The target, an Imm33-like domain-containing protein: MENSPYKEIQMDVCHRFRAPYYDCGWNLKLGISRNVRTGLLPIRGVRTPPENGTSGWYIWAGEEMSQAEDFFVPLHTRHIPHWCKIVIPYLGLAPGWRFIVTPDYEDVWHKDNTEE

The starting design, an 81-residue minibinder: NRRERRLRRIRRIREILRRLRRLLAVRQARAAADPSYEQNFGSSGEISPSEYKIFFNIKKIQIVEELIEEYEAELERLERQ

Predicted structure:
């Protein structure tokens, strides 16, 4: 079954930030840190070009990344609601885009747009 | 006031950059010591859990490099004001 149950919400975010919509890869894997499950904020995301069965998304919480070799673990995108549902609206952003979000704050930008 | 917010932002960005640069330096030293670090991965659909670990660490470093560039550009802009 081909499902992207959040496409409308994801397109809304893309339109709000004047970003192109790109399929979130619902049936692909992404890289995610277990620290998103600890309550640590903000939640950060970076999308790289899809490769090796991933959507290209890498998601983590907090101000920095650790040196741990297992900082990012693979997760099927369809399991995100159980790990970190706050990111779901942003997963339709295209490769090259970043986000930082909390319940009360959002910032979205493209890696080549540093003037904002 | 705006000047105080700008100076706090500059200080924060410098701290973030210091941490990212240290993470990058440690990983680059580790990569130079590991003969499998530059190994190419096939683009087939069969990536093992251990291959994902190596692949994700490569991607982590690439992301850090890009974030450093983005923060450096913001810092330059703030310091010109």
């Amino acid at each position: 079954m081909e499902n992207s149950p959040y496409k409308e919400i994801q397109m809304d975010v893309c339109h709000r930030f004047r970003a192109p919509y790109y399929d979130c890869g619902w049936n692909l894997k992404l890289g995610i840190s277990r620290n998103v499950r600890t309550g640590l904020l903000p939640i950060r995301g970076v999308r790289t070009p899809p490769e090796n069965g991933t959507s290209g998304w890498y998601i983590w919480a907090g101000e920095e990344m650790s040196q741990a070799e297992d900082f990012f673990v693979p997760l099927h995108t369809r399991h995100i609601p159980h790990w970190c549902k706050i990111v779901i609206p942003y997963l339709g952003l295209a490769p090259g885009w970043r986000f930082i979000v909390t319940p009360d704050y959002e910032d979205v930008w493209h890696k080549d747009n540093t003037e904002e | 006031n705006r000047r105080e917010r700008r100076l706090r932002r500059i200080r924060r960005i410098r701290e973030i950059l210091r941490r990212l640069r240290r993470l990058l330096a440690v990983r680059q030293a580790r990569a130079a010591a590991d003969p499998s670090y530059e190994q190419n991965f096939g683009s087939s659909g069969e990536i093992s859990p251990s291959e994902y670990k190596i692949f994700f660490n490569i991607k982590k470093i690439q992301i850090v490099e890009e974030l450093i560039e983005e923060y450096e550009a913001e810092l330059e802009r703030l310091e010109r004001q």

The site is a patch of target strands carrying Y58, W60, V73 and P74, bordered by loops that supply E51, N52, M65 and F72. The binder lays its second helix across this patch, while its first helix meets the acidic target loop around E64 and Q67. Every structure and outcome here is a computed prediction, and none has been checked by experiment. Each mutant is compared with its parent, the best design up to that point, and swaps always refer to the binder.

Binder R19 forms a salt bridge with target E64, and binder F56 nestles among target G31, Y58, F72, V73 and P74. What effect does R19V/F56L have on binding?

Result: Unfavourable; predicted binding suffers. The valine still touches target E64 but cannot pair with its charge, and the leucine no longer reaches target G31. Either the lost salt bridge or a less well filled pocket could be responsible.

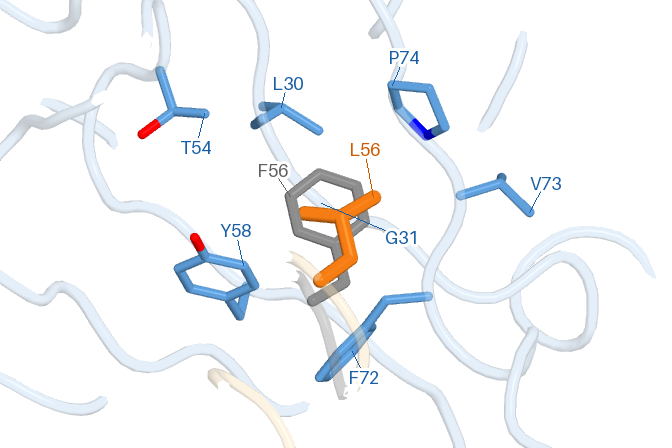
F56L among target G31, Y58, F72, V73 and P74, with the old side chain gray, the new one orange and the target's residues blue. Throughout, dashed lines are the polar contacts of just the one model drawn; the discussion ignores those that don't recur across predictions.

Binder loop residue I47 rests against target N52. In the second helix, K60 lies along target M65, F71 and F72 and hydrogen-bonds to the target backbone at S66 and A68. Where does I47L/K60Y stand relative to the parent?

Result: Ahead in predicted binding, so it becomes the parent. The leucine keeps the old contact, and the tyrosine keeps the same hydrophobic neighbours and the bond to target S66. Binder R27 gains hydrogen bonds to the target backbone from S66 to A68. A ring plausibly suits this greasy patch better than a charged lysine, although neither swap is tested alone.

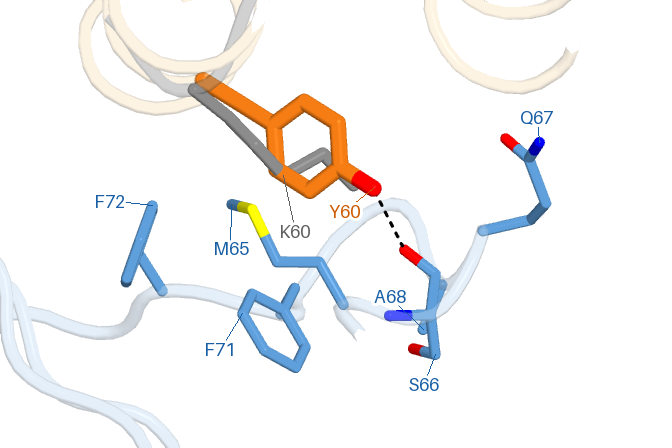
K60Y beside target M65, S66, A68, F71 and F72.

V26, in the binder's first helix, touches target Q67. E70, in the second, pairs with target R98 and contacts target K111 and T114. How would you describe the impact of V26E/E70L?

Result: Negligible, by prediction, and the parent stays. The new glutamate hydrogen-bonds to target Q67, while the leucine only grazes target W109 and E116. New salt bridges from binder R9 and R12 to target E63 and E64 may offset the one given up.

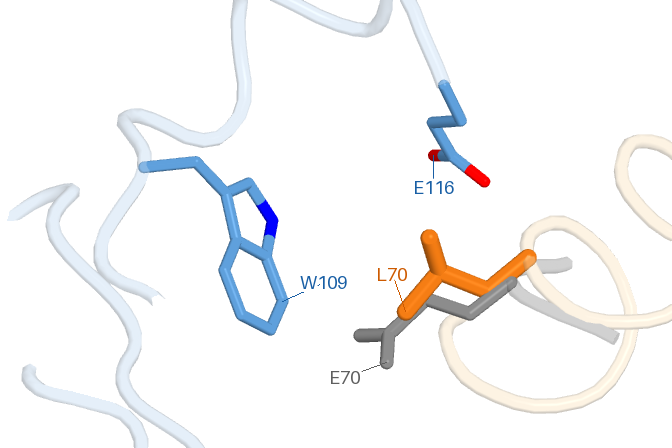
E70L near target W109 and E116, with the old binder laid onto the new pose.

Binder F56 occupies the pocket around target Y58, F72 and P74, and binder I63, two turns along, meets target V46, Y58 and F72. What does F56K/I63E do to binding?

Result: Predicted binding suffers severely. The binder can no longer be placed reliably on the target, so no new contacts can be described. Burying two charges against a hydrophobic surface is the likely cost, though the share of each is unknown.

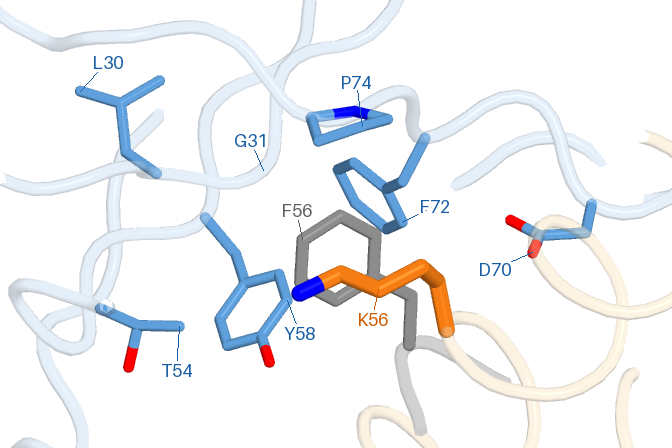
F56K with target G31, T54, Y58, F72 and P74.

Binder Y60 covers target M65, F71 and F72 and bonds to the backbone of target S66, while binder E66 pairs with target R98 and K111. Where does Y60L/E66Y place against the parent?

Result: Level in the predictions, and not carried forward. The leucine retains target M65 and F72, and the new tyrosine leans on target R98 in place of the salt bridges. This suggests that hydrophobic contact at binder position 60 matters more than the ring itself.

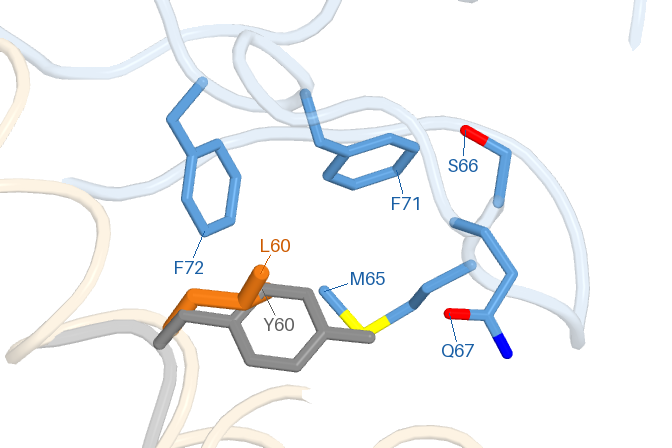
Y60L beside target M65, S66, F71 and F72.

L23, in the binder's first helix, lies against target M65 and Q67, and binder E70 forms its salt bridge with target R98. What is the impact of L23A/E70W?

Result: Most likely negligible, as modelled. The alanine hardly reaches its old neighbours, and the tryptophan finds target I100. Neither original side chain seems essential, though gains and losses could be cancelling. The parent is retained.

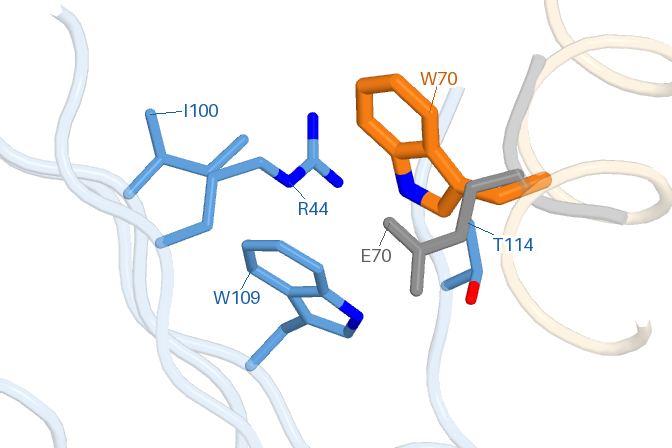
E70W near target R44, I100, W109 and T114, with the old binder overlaid on the new pose.

Binder I13 and A33 sit in the first helix, without lasting contact with the target. How would you characterise the effect of I13R/A33S?

Result: Neutral; predicted binding is unaltered, and neither swap is kept. The new residues make no steady contact either, which probably explains why the added charge and polarity matter so little.

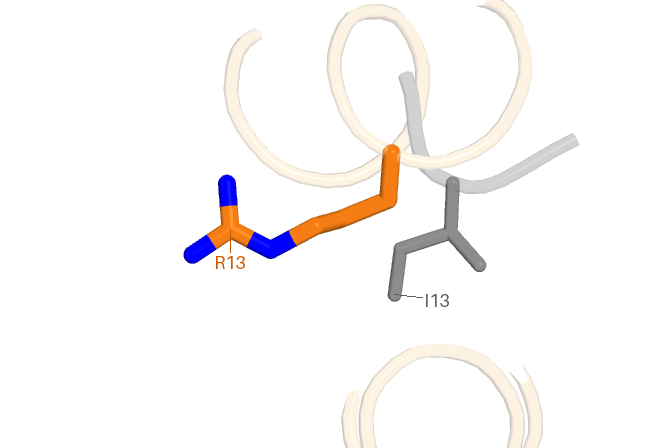
I13R, with no target residue close enough to be drawn.

Binder V26 contacts target Q67, and binder loop residue G45 brushes target N52 and G53. Where does V26L/G45Y stand?

Result: Level with the parent in computed binding, so it is set aside. The leucine meets the same glutamine, and the tyrosine engages the target hardly more than glycine does. Extra bulk apparently earns nothing unless it finds a surface to cover.

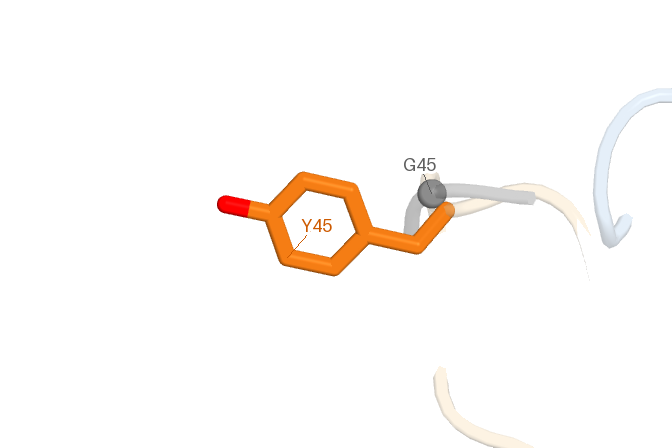
G45Y, with no target residue near enough to appear.

Binder R27 hydrogen-bonds to the target backbone at S66, Q67 and A68, and binder I63 sits against target V46, Y58 and F72. How would you describe the impact of R27K/I63L?

Result: Predicted to be negligible, leaving the parent in place. The lysine keeps only the bond to target Q67, and the leucine trades target Y58 for W60. The arginine's full network looks dispensable, and a similar hydrophobic side chain seems to serve at binder position 63.

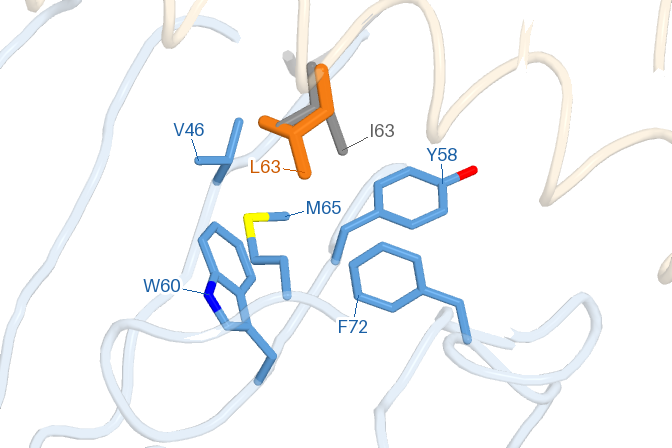
I63L among target V46, Y58, W60, M65 and F72.

R30, in the binder's first helix, bonds to the backbone of target Q67, while L67, in the second, just reaches target R44. What effect does R30H/L67V have?

Result: Neutral in the model, and the parent stands. The histidine loses the bond and only skims target E69, whereas the valine settles against target R44 and W60. A small loss and a small gain may balance.

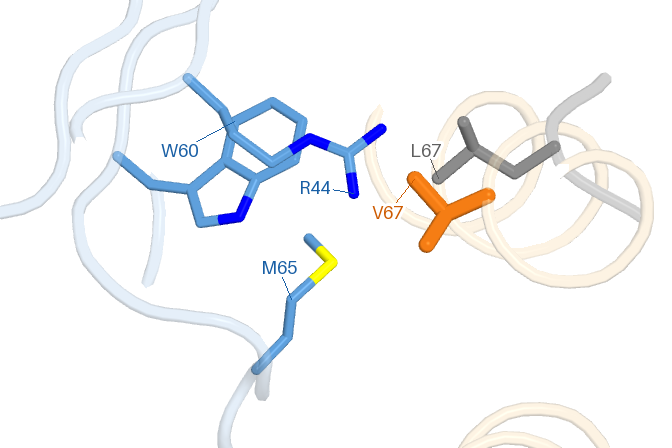
L67V beside target R44, W60 and M65.

Binder Y60 bonds to the backbone of target S66 from its hydrophobic patch, and binder E70 engages target R98, K111 and T114. Where does Y60F/E70V stand relative to the parent?

Result: Behind it in predicted binding. The phenylalanine keeps the ring contacts but has no hydroxyl for the hydrogen bond, and the valine makes no lasting contact. Other mutants lose either the bond or the salt bridge without penalty, so the cost may come from losing both, or from valine's short reach and poor fit in a helix.

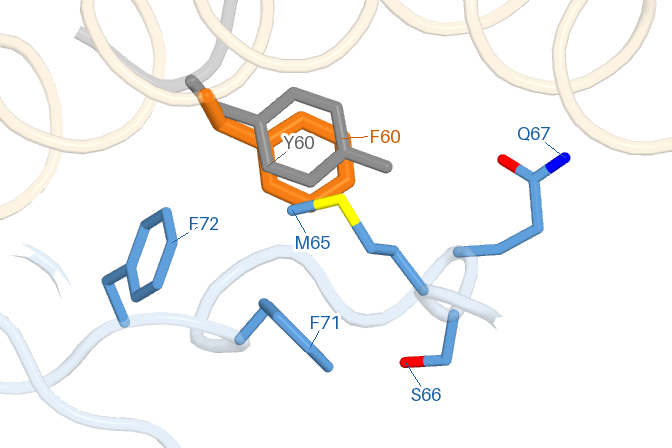
Y60F beside target M65, S66, F71 and F72.

Binder R30 donates a hydrogen bond to the backbone of target Q67, and binder R77, late in the second helix, grazes target T114 and E115. What impact does R30L/R77N have?

Result: Little or none is predicted, and the swaps are dropped. The leucine lightly touches target E69, and the asparagine has no steady partner. Both arginines appear peripheral to the interface.

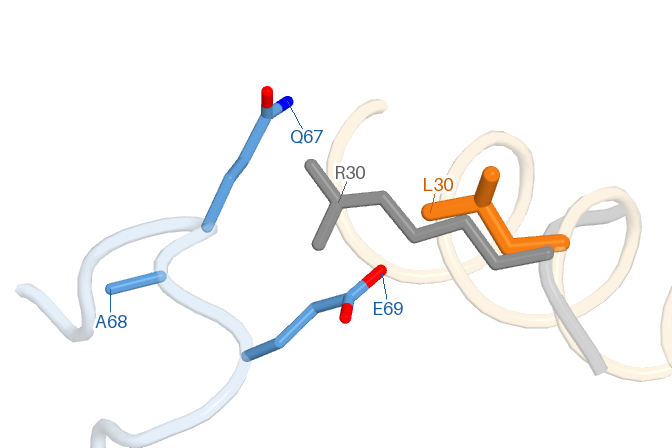
R30L near target Q67, A68 and E69.

Binder G45 lies at the fringe of target N52 and G53. Binder Y52, early in the second helix, rests on target K29 and bonds to the backbone of target N52. How does G45H/Y52N affect binding?

Result: Modelled binding is unaltered, and so is the parent. The asparagine gives up the bond and most of the contact with target K29, but the histidine now lies against target N52 and G53. The binder's loop may be making up for what its helix loses.

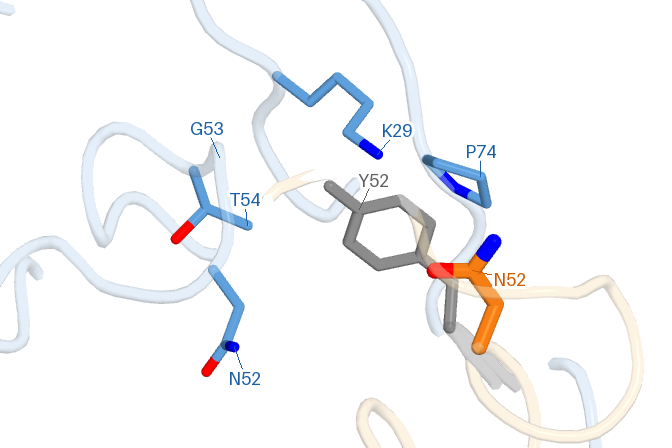
Y52N with target K29, N52, G53, T54 and P74.

Binder Y52 contacts target K29 and N52, and binder E66 pairs with target R98 and K111. How does Y52M/E66Y compare with the parent?

Result: The two are predicted to be level, so the parent stays. The methionine turns to target T54 and P74, and the tyrosine covers target V46 and R98. At these edges of the site, nonpolar contact seems able to stand in for polar bonds.

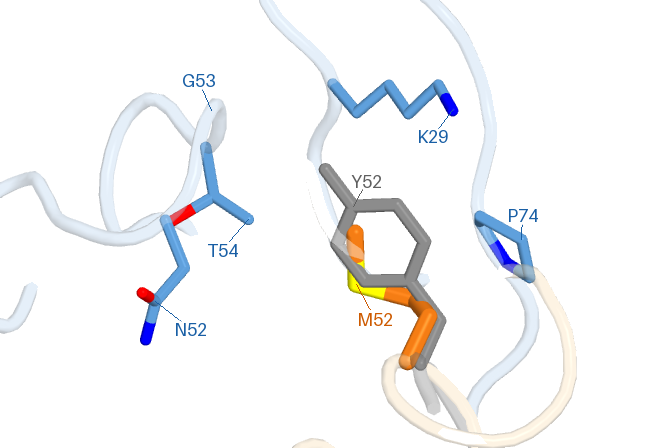
Y52M with target K29, N52, T54 and P74.

Binder Y52 and Y60 hydrogen-bond to the target backbone, at N52 and S66 respectively. How would you describe the impact of Y52F/Y60F?

Result: Negligible, according to the prediction, and neither swap is adopted. Both bonds vanish, but the rings keep their neighbours, and binder F52 adds target T54 and P74. The hydroxyls therefore seem to contribute little here, and Y60F alone is unlikely to explain the setback with Y60F/E70V.

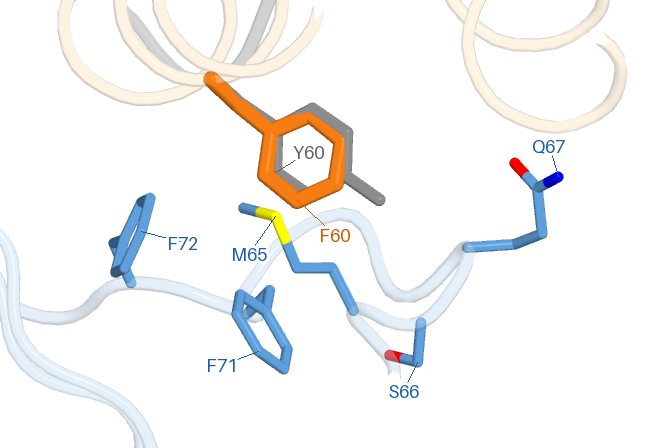
Y60F against target M65, S66, Q67, F71 and F72.

Binder R27 bonds to the target backbone from S66 to A68, and binder N57, in the second helix, touches target E69 and bonds to its backbone. What effect does R27T/N57A have?

Result: Favourable; predicted binding improves, and this mutant becomes the parent. The threonine only brushes target Q67, and the alanine target E69. Binder Y37 gains a hydrogen bond to target E69 and binder F56 reaches target T54, although binder D34 comes close to the like charge of target E69. The contacts do not fully explain the gain. Smaller side chains may let the target loop settle better, and alanine favours a helix, but neither swap can be credited alone.

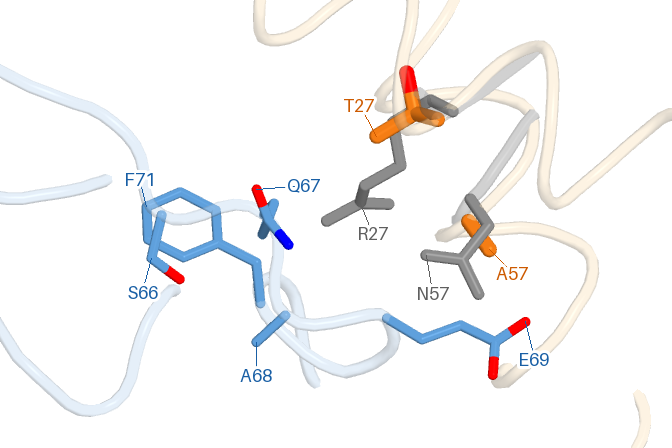
R27T/N57A beside target S66, Q67, A68, E69 and F71.

Binder loop residue E46 forms a salt bridge with target K29, while Q62, in the second helix, has no regular target partner. Where does E46N/Q62E stand relative to the parent?

Result: Level in expected binding, and not kept. The asparagine only skirts target K29, N52 and G53, and the new glutamate finds no steady contact. The salt bridge is probably worth little, as is common for charge pairs exposed to water.

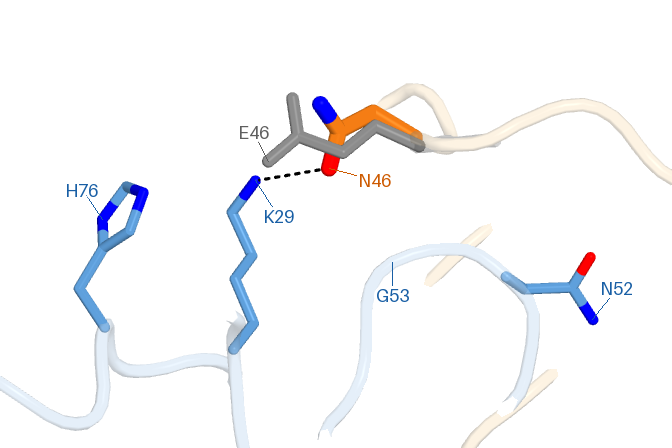
E46N near target K29, N52, G53 and H76.

F55, in the binder's second helix, lies over target E51 and N52, and binder I63 meets target Y58 and F72. What is the impact of F55Y/I63V?

Result: Computed to be negligible, so the parent holds. The tyrosine adds a hydrogen bond to target E51, and the valine contacts target Y58 and W60. The new bond may merely replace one to water, while valine preserves the hydrophobic character of its position.

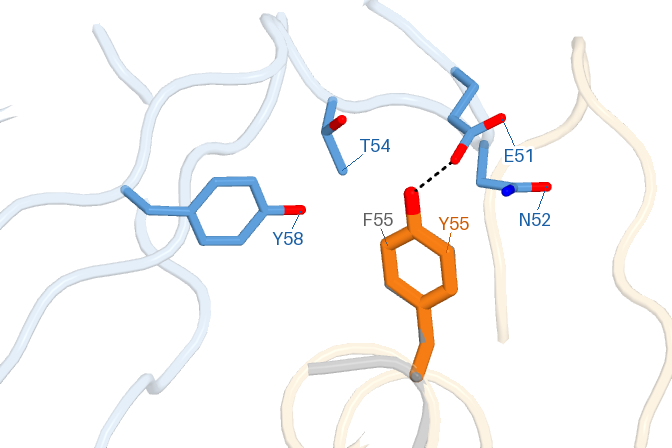
F55Y beside target E51, N52, T54 and Y58.

R12, in the binder's first helix, pairs with target E63, and binder I63 rests against target Y58 and F72. How would you characterise the effect of R12P/I63Q?

Result: Strongly unfavourable; predicted binding falls far below the parent's. The proline loses the salt bridge, and binder R19, V26 and R30 also shed contacts. The glutamine lies among target V46, M65 and F72. Proline probably distorts the first helix, and a polar amide is likely ill suited to those greasy neighbours, but the two effects cannot be separated.

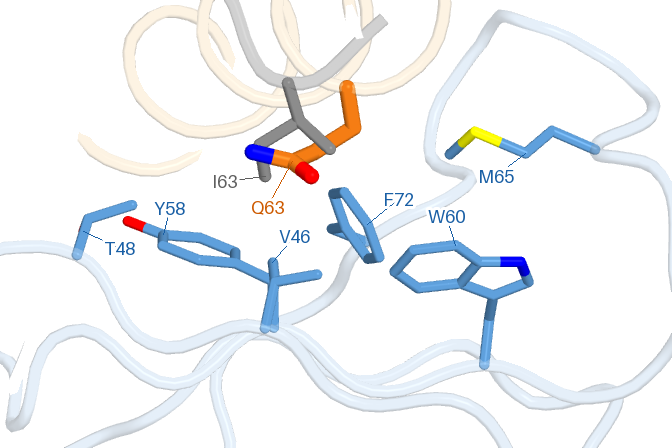
I63Q among target V46, Y58, W60, M65 and F72.

The best design of the series carries R27T/I47L/N57A/K60Y. Its interface is confidently modelled, and its predicted binding is far better than that of the start.

Its sequence: NRRERRLRRIRRIREILRRLRRLLAVTQARAAADPSYEQNFGSSGELSPSEYKIFFAIKYIQIVEELIEEYEAELERLERQ

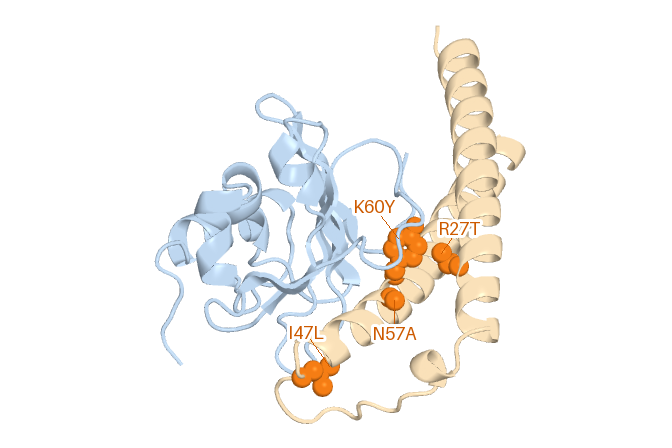
The whole final complex, with the target pale blue, the binder pale orange and the side chains that differ from the start as orange spheres.

What does this target want from a binder? The predictions favour a helix with a hydrophobic face at binder positions 56, 60 and 63, covering target Y58, M65, F71, F72 and P74. Phenylalanine is the best supported choice at binder position 56. Position 60 suits tyrosine, with phenylalanine or leucine tolerated in some pairings, and position 63 accepts isoleucine, leucine or valine. Binder K59 pairs with target E51 beside this core, though it is never varied.

Next to the target loop from S66 to E69, the predictions favour the small pair of T27 and A57 on the binder. Binder positions 45, 52 and 66 are permissive, and an extra hydrogen bond or salt bridge at the rim is no guarantee of a gain. Since every swap comes with a partner, the cautions are inferences: avoid charged or polar side chains at binder positions 56 and 63, proline within the first helix, shrinking F56 while removing the R19 salt bridge, and combining valine at 70 with loss of the Y60 hydroxyl.